Side-chain requirements of an antibody Fv directed at a Streptomyces DeoR-type domain

A surface rich in alanine poses an awkward chemical problem, since methyl groups offer little to enclose and no side-chain hydrogen bonds. The site studied here, on an HTH deoR-type domain-containing protein from Streptomyces, combined such helical surface with short loops and charged residues. The binder was an antibody Fv, numbered sequentially along each chain. All structures, and all judgements of whether binding rose, fell or held, were computed rather than measured.

Target sequence: MTAVAALVARQRQQADRQAALLAAIQAGPHGRWKSGRAVRVLRDAGHHPVSPGTASRDLQALVVAGHLIRHGTPGCTWYEPKAVTQ

Starting design: VH: EVKLQESGPSLVKPSQTLSLTCSVTGDFGEYAIWSWIRQFPGNRLEYMGFVFYGGVTKYNPSLKSRISITRDTSKNQYYLDLNSVTTEDTAVYYCANSTRHYWGQGTTVTVSS VL: DIELTQSPATLSVTPGNSVSISCRASQSLSFNPFLNLLFWYQQKSHESPRLLIKYADQLMSGIPSRFSGSGSGTDFTLSINSVETEDLAVYFCQQQKSPILTFGGGTKLEIK

The predicted pose of the binder on its target:
Amino acid sequence: MTAVAALVARQRQQADRQAALLAAIQAGPHGRWKSGRAVRVLRDAGHHPVSPGTASRDLQALVVAGHLIRHGTPGCTWYEPKAVTQ
Amino acid sequence: EVKLQESGPSLVKPSQTLSLTCSVTGDFGEYAIWSWIRQFPGNRLEYMGFVFYGGVTKYNPSLKSRISITRDTSKNQYYLDLNSVTTEDTAVYYCANSTRHYWGQGTTVTVSS
Amino acid sequence: DIELTQSPATLSVTPGNSVSISCRASQSLSFNPFLNLLFWYQQKSHESPRLLIKYADQLMSGIPSRFSGSGSGTDFTLSINSVETEDLAVYFCQQQKSPILTFGGGTKLEIK
Repeated sequence: MTAVAALVARQRQQADRQAALLAAIQAGPHGRWKSGRAVRVLRDAGHHPVSPGTASRDLQALVVAGHLIRHGTPGCTWYEPKAVTQ
Repeated sequence: EVKLQESGPSLVKPSQTLSLTCSVTGDFGEYAIWSWIRQFPGNRLEYMGFVFYGGVTKYNPSLKSRISITRDTSKNQYYLDLNSVTTEDTAVYYCANSTRHYWGQGTTVTVSS
Repeated sequence: DIELTQSPATLSVTPGNSVSISCRASQSLSFNPFLNLLFWYQQKSHESPRLLIKYADQLMSGIPSRFSGSGSGTDFTLSINSVETEDLAVYFCQQQKSPILTFGGGTKLEIK
């Protein structure tokens, strides 16, 4: 496996988790999303084991992609869906 | 083992309410998304809507206010109510978990006088 | 509402030959540059749909390697290389970019 192929495979695996997480966030009630809930969502979607650190990075990736808004300070971070047009 | 099983009447008269139950065996966790999907004669599939954590629902606009999806998590059961049915509601009805791609076996409902 | 237009409606093929099924979305299904929220299902007579391919091109475990998916954005293709008689089924594409999921109209694969 080339270095480029390995990078693409890792990106696809990360996107798989992040897509599942976003689906749950978009489906659920508005409110504060944190890494603990994200871990449970990912587990229930069939992605385990997932650490709180991994879930936090997935939430941050969704912010970078324009799907979430990040709030708070380090240690008190939480997320909410960006207003969606459907 | 995981199993999704639809149950309910196979024949419903026009103008009545169609009520179906999805019984789930196995643990999908509290953040599973439970969907109802129907398949018309001629194979066309229509996503009807879902119920999610906290009882939150979202429905296909094509069904407007005729549809209600509810749950009893203590029984691991999920319910579909479709009001004011017509013969155009004749279909096979599936419950499903769309994120893990599990489908029930389906139940055929005929709407006829 | 994201519409999926699937073509052709019916295919007839001799075993051993290859086929392609097209699915076109009314808007992009891209989640990011690496992932598209497009899924392919197979449904045999009297059965529930079975997931073949997730995210446009990722073959599900247990699905024969003669099945493959390609495409991105709005244009997607399911390919079956060297069709076998057991592949007689209706094939559907499905999108999951919208919370209200939608399906293509289906393609009936017939074996000559």

In the starting model, the heavy chain met the target's Ala24 to Pro29 stretch and the region from Arg37 to Ala45. The light chain lay mainly along the target helix bearing Arg12, Ala15 and Asp16. Each variant was built on, and compared with, the best design so far.

Following light p.Leu37Asp and p.Asp57Tyr, the complex showed severely impaired predicted binding. Light Leu37 in CDR-L1 had only grazed target Ala19, whereas light Asp57 in CDR-L2 had formed a salt bridge with target Arg12. The variant could not be placed reliably on the target. Losing the ion pair and putting a charge in a hydrophobic position were both plausible causes, and the starting design was kept.

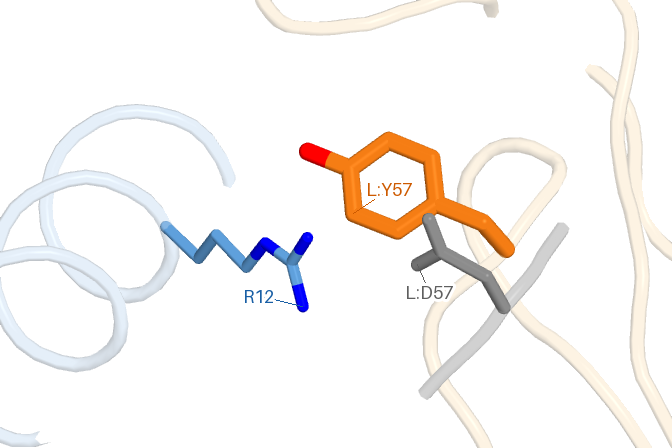
Light p.Asp57Tyr is shown near target Arg12, with the old side chain gray, the new one orange and target residues blue, as in every close-up. Throughout, dashed lines are the polar contacts of just the one model drawn; only those that persist from model to model count as bonds in the text.

Heavy p.Tyr31Phe with p.Val56Thr was flagged for a predicted gain in affinity. In CDR-H1, heavy Phe31 gave up the tyrosine's hydrogen bond to target Arg37 but still rested against Arg37, Arg40, Val41 and Asp44, keeping the backbone hydrogen bond to Asp44. In CDR-H2, heavy Thr56 only brushed target Ala27, Gly28 and Pro29, where valine had sat more firmly on the latter two. The hydroxyl at position 31 thus seemed dispensable, although these contacts did not explain the gain. Both edits were carried forward.

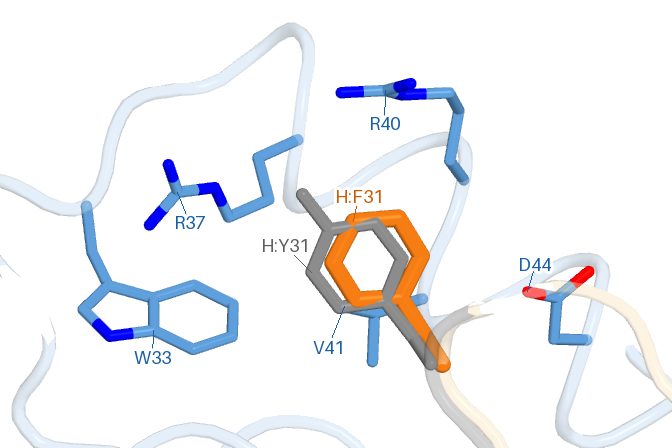
Heavy p.Tyr31Phe is shown with target Trp33, Arg37, Arg40, Val41 and Asp44.

Introducing heavy p.Phe28Arg and p.Phe31Asn greatly decreased predicted affinity, and no dependable complex emerged. Within CDR-H1, heavy Phe28 had been marginal to target Asp44, while heavy Phe31 had covered Val41 and its charged neighbors. Arginine and valine side chains offer aliphatic surface that a ring can cover far better than a small amide, which may explain the loss, although Arg28 could have contributed. The variant was discarded.

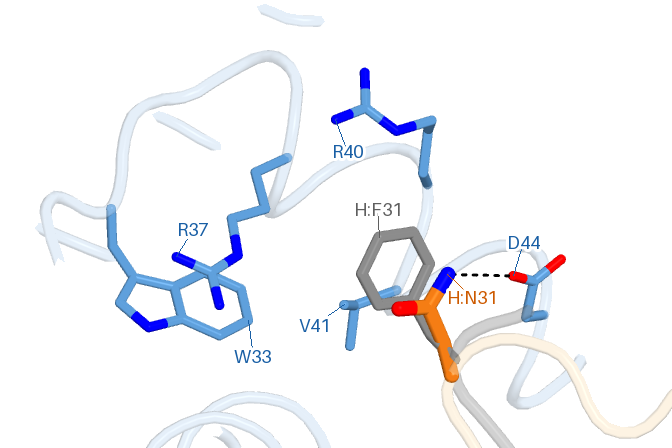
Heavy p.Phe31Asn is shown with target Trp33, Arg37, Arg40, Val41 and Asp44.

After heavy p.Phe28Thr, p.Phe31Arg and p.Phe50Val, modelled binding was far weaker, again without a trustworthy arrangement of the partners. Arginine at heavy 31 would have brought positive charge near target Arg37 and Arg40, and valine at heavy 50 in CDR-H2 might not have reached target Ala27 as the ring had. Neither effect could be separated from the change at heavy 28, and none of the edits was kept.

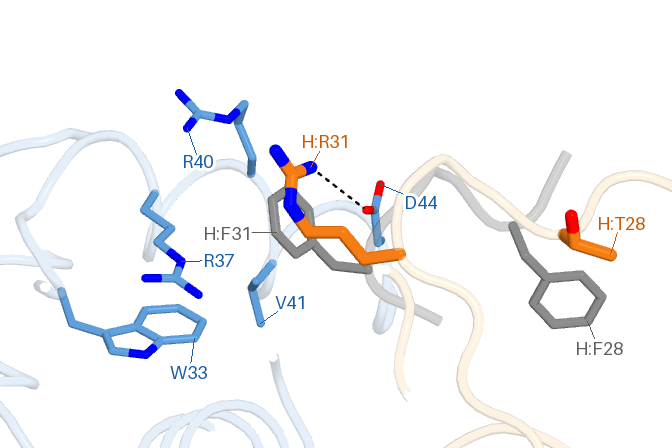
Heavy p.Phe31Arg and p.Phe28Thr are shown with target Trp33, Arg37, Arg40, Val41 and Asp44.

For heavy p.Tyr53Thr with light p.Phe31Thr, the calculation flagged a large loss of affinity. Heavy position 53 in CDR-H2 lost its faint contact with target Arg37. Light Phe31 in CDR-L1 had spread across target Ala15, Gln18, Ala19 and Leu62, but threonine met only His67. New contacts elsewhere, with target Arg12, Ala19 and Ala23, did not compensate. Uncovering that largely nonpolar patch seemed the likelier cause, and the variant was set aside.

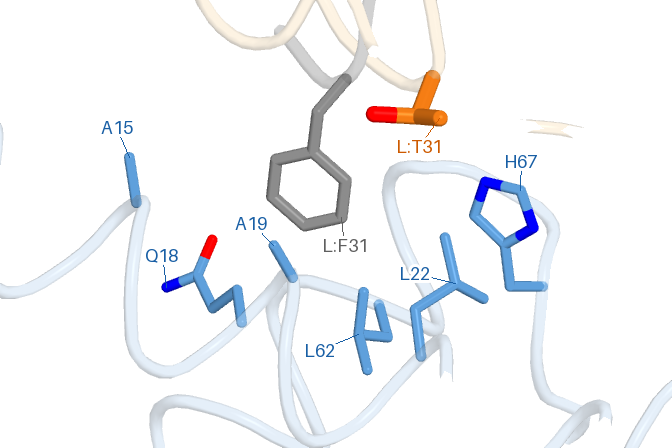
Light p.Phe31Thr is shown with target Ala15, Gln18, Ala19, Leu22, Leu62 and His67.

Introducing heavy p.Ile33Phe alone increased predicted affinity. Isoleucine at this CDR-H1 position had scarcely reached target Ala23 and Ala27, whereas phenylalanine lay against both, presumably because a broad ring could span their short side chains. Heavy Phe31 also gained contact with target Trp33, and heavy Thr56 settled against target Pro29 and hydrogen-bonded to the backbone of Ala27. The gain came despite a lost salt bridge between light framework Lys54 and target Asp16. This became the best design so far.

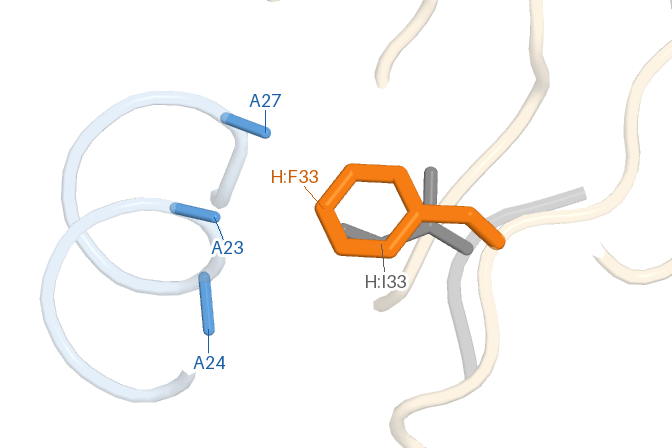
Heavy p.Ile33Phe is shown with target Ala23, Ala24 and Ala27.

Following heavy p.Glu30Ala and p.Phe52Trp, predicted binding deteriorated sharply, and the model gave no credible docking. Heavy Glu30 in CDR-H1 had formed a salt bridge with target Arg40 and a backbone hydrogen bond to Asp44. Heavy Phe52 in CDR-H2 had covered target Ala24, Ala27 and Gly28. Alanine could not sustain the ion pair, and the bulkier indole may have fitted poorly. Neither edit was retained.

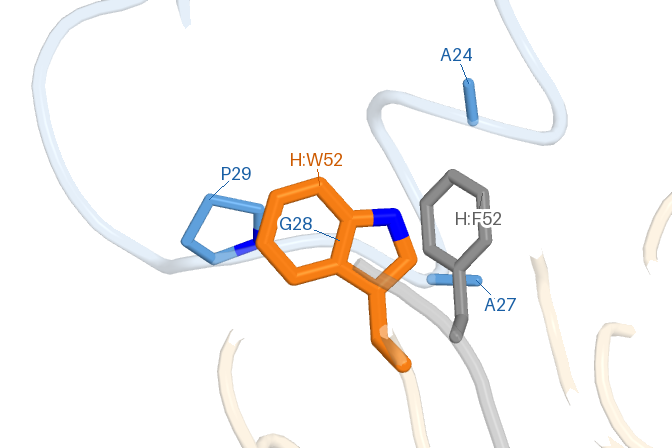
Heavy p.Phe52Trp is shown with target Ala24, Ala27, Gly28 and Pro29.

Light p.Leu35Gln with p.Asp57Glu was flagged for a steep drop in computed affinity. Light Gln35 in CDR-L1 kept the leucine's contact with target Ala15 and added a hydrogen bond to Asp16, while light Glu57 preserved the salt bridge to target Arg12. However, light Phe31 withdrew from target Ala15, light Phe34 from Val8, and heavy Thr56 from Gly28. The new polar contact may have come at the expense of the surrounding nonpolar fit. The variant was dropped.

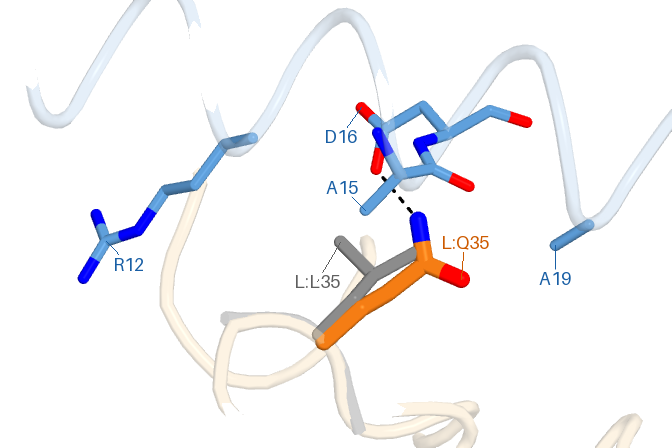
Light p.Leu35Gln is shown with target Arg12, Ala15, Asp16 and Ala19.

Introducing heavy p.Phe31Tyr and p.Phe33Ile together with light p.Gln58Glu strongly reduced expected affinity. Heavy Tyr31 held the ring's contacts except that with target Trp33, heavy Ile33 still met target Ala23 and Ala27, and light position 58 in CDR-L2 remained at the fringe of target Arg12. Heavy Thr56 lost its hold on target Ala27 and Pro29, and heavy Thr99 left Ala45, while light Phe31 gained target Leu22 and His67. The reversions may have loosened the heavy chain's seating, though the added charge was not tested separately. The edits were not adopted.

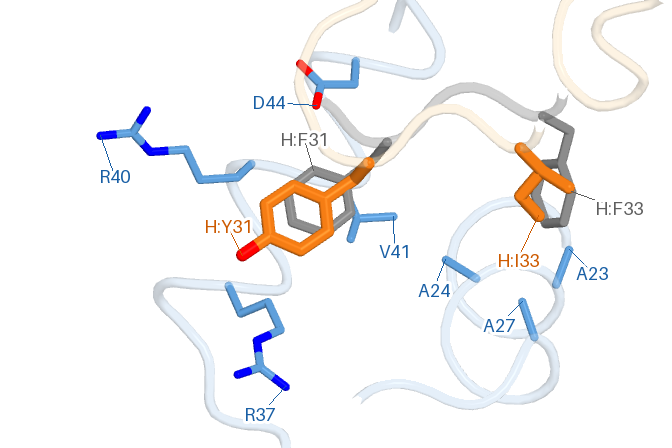
Heavy p.Phe31Tyr and p.Phe33Ile are shown with target Ala23, Ala24, Ala27, Arg37, Arg40, Val41 and Asp44.

With heavy p.Phe52Tyr, the complex showed essentially unchanged predicted binding. The ring stayed over target Ala24, Ala27 and Gly28, and a hydrogen bond formed to the backbone of Ala24. Heavy Arg100 gained target Gly46, but heavy Phe33 lost Ala23. These changes may have cancelled, and a new hydrogen bond must also repay the cost of shedding water. Phenylalanine was retained.

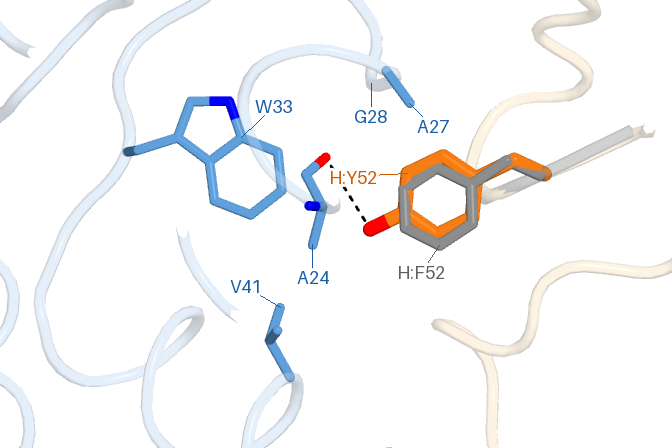
Heavy p.Phe52Tyr is shown with target Ala24, Ala27, Gly28, Trp33 and Val41.

Heavy p.Phe31His with p.Tyr53Ile was flagged for a major predicted loss, with the binding geometry left uncertain. The rings replaced had covered the target's Val41 patch and Pro29, respectively. Histidine is aromatic but smaller and more polar than phenylalanine, and isoleucine lacks a flat face to set against proline. Either could have mattered, and both were rejected.

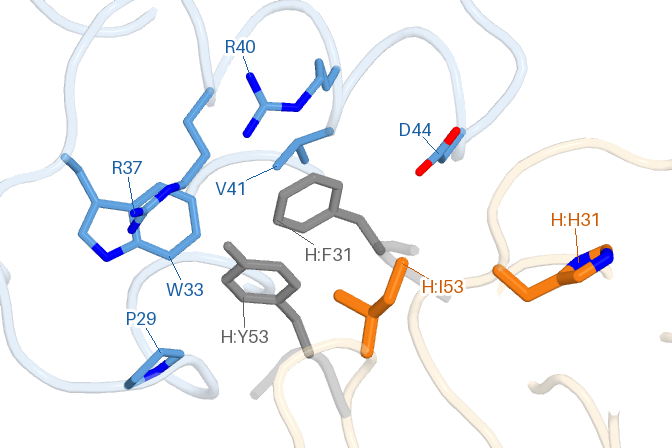
Heavy p.Phe31His and p.Tyr53Ile are shown, with the variant laid onto the earlier design's pose, beside target Pro29, Trp33, Arg37, Arg40, Val41 and Asp44.

Introducing heavy p.Phe31Tyr and p.Thr56Ile with light p.Leu35Phe lowered modelled affinity considerably. Heavy Tyr31 again lacked the target Trp33 contact. Heavy Ile56 remained against target Gly28 and Pro29 but lost the hydrogen bond to Ala27, and light Phe35 met Ala15 as leucine had. The salt bridge from heavy Glu30 to target Arg40 disappeared, as did CDR-H3 contacts with Asp44 and Ala45. Light-chain gains, including the restored bridge from Lys54 to target Asp16, apparently did not offset this, and the variant was abandoned.

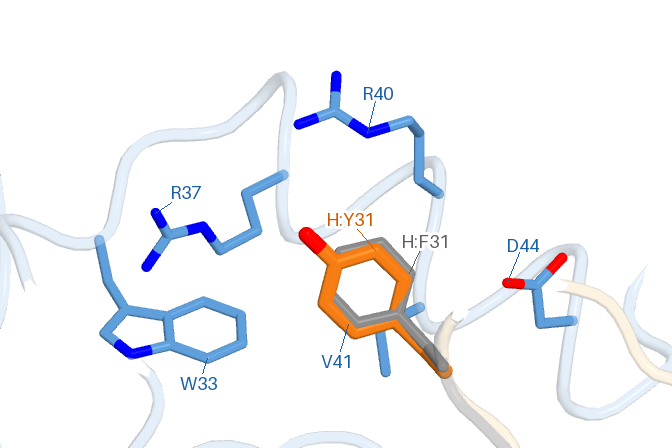
Heavy p.Phe31Tyr is shown with target Trp33, Arg37, Arg40, Val41 and Asp44.

Following heavy p.Ser98Thr with light p.Pro33Glu and p.Pro99Leu, the complex showed improved predicted binding. Neither heavy 98 in CDR-H3 nor light 33 in CDR-L1 touched the target consistently, before or after. In CDR-L3, light Leu99 reached target Ala23, Gln26 and Ala27, where proline had made no lasting contact, although light Phe34 lost target Val8. Added nonpolar coverage was the most direct explanation, but the other edits could have acted through loop shape. All three were carried forward.

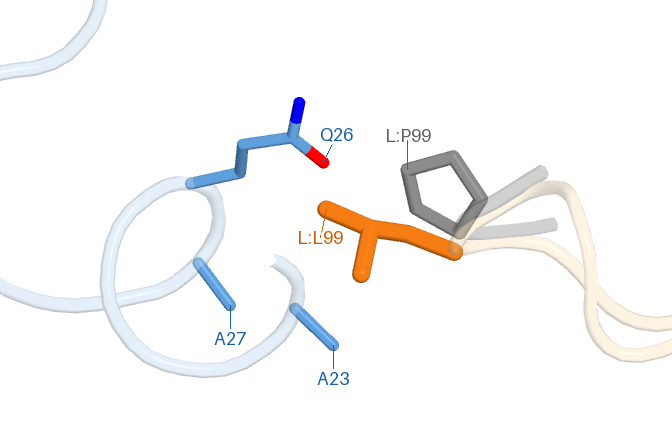
Light p.Pro99Leu is shown with target Ala23, Gln26 and Ala27.

The combination of heavy p.Phe31Tyr, p.Phe33Ser and p.Tyr53Ser was flagged for a loss of predicted affinity. Heavy Tyr31 recovered the hydrogen bond to target Arg37 and reached Pro29. The serines, however, made no stable contact, giving up target Ala23 and Ala27 at heavy 33, and Pro29 and Arg37 at heavy 53. Heavy Thr56 also lost its hydrogen bond to target Ala27. Removing the two rings probably outweighed the additions, and the best design so far stood.

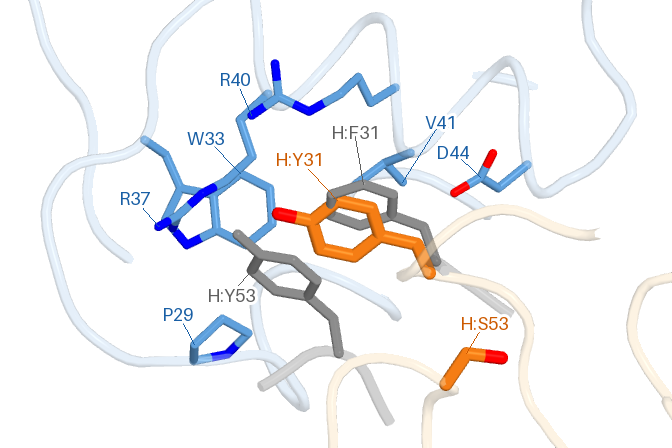
Heavy p.Phe31Tyr and p.Tyr53Ser are shown with target Pro29, Trp33, Arg37, Arg40, Val41 and Asp44.

Introducing heavy p.Phe52Pro and light p.Leu99Phe greatly weakened computed affinity. Heavy Pro52 retained only target Ala27, and light Phe99 kept target Gln26 and Ala27 but lost Ala23. Heavy Tyr53 parted from target Arg37, and heavy Thr56 lost Gly28 and its bond to Ala27, although heavy Phe33 gained Ala24 and light Lys54 again paired with Asp16. Proline may have distorted CDR-H2 as well as removing a ring. Neither edit was kept.

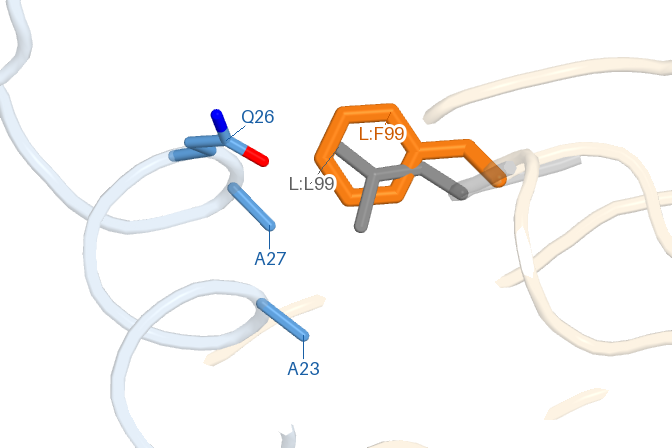
Light p.Leu99Phe is shown with target Ala23, Gln26 and Ala27.

The best design overall therefore carried heavy p.Tyr31Phe, p.Ile33Phe, p.Val56Thr and p.Ser98Thr, with light p.Pro33Glu and p.Pro99Leu. It was predicted to bind far better than the starting design, through a confidently modelled interface.

Final design: VH: EVKLQESGPSLVKPSQTLSLTCSVTGDFGEFAFWSWIRQFPGNRLEYMGFVFYGGTTKYNPSLKSRISITRDTSKNQYYLDLNSVTTEDTAVYYCANTTRHYWGQGTTVTVSS VL: DIELTQSPATLSVTPGNSVSISCRASQSLSFNEFLNLLFWYQQKSHESPRLLIKYADQLMSGIPSRFSGSGSGTDFTLSINSVETEDLAVYFCQQQKSLILTFGGGTKLEIK

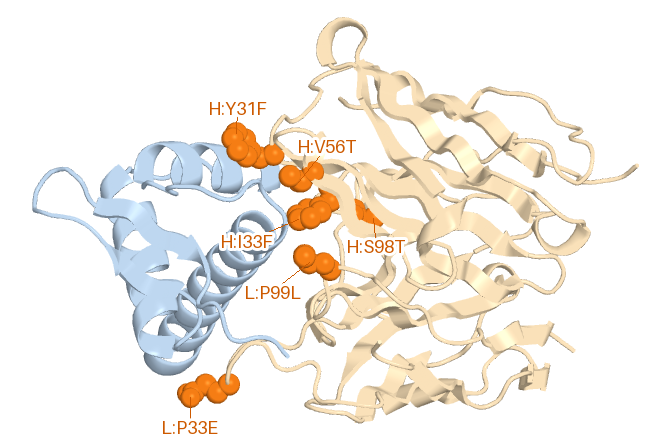
The whole final complex is shown with the target pale blue, the binder pale orange and the side chains that differ from the start as orange spheres.

The predictions favored broad nonpolar coverage of the target's alanine-rich surface. Around target Ala23 to Pro29, this meant phenylalanine at heavy 33, the only gain traced to a single edit, with rings at heavy 50 and 53, phenylalanine or tyrosine at heavy 52, and leucine at light 99. Threonine at heavy 56 supplied a hydrogen bond to the target backbone. Phenylalanine was favored at heavy 31 over target Val41, as were light Phe31, Phe34 and Leu35 along the helix from target Gln11 to Ala19. Polar anchors completed the interface, pairing heavy Glu30 with target Arg40, light Asp57 with Arg12, and light Tyr55 with Asp16, while heavy Thr99 and Arg100 rested against target Ala45.

Although most evidence came from combined edits, the predictions argued against replacing the contacting rings with small or charged residues, removing the acidic partners of the target's arginines, or trading nonpolar fit for an extra hydrogen bond. Nor did they favor bulk for its own sake, since variants with tryptophan at heavy 52 or phenylalanine at light 35 or 99 all fared much worse.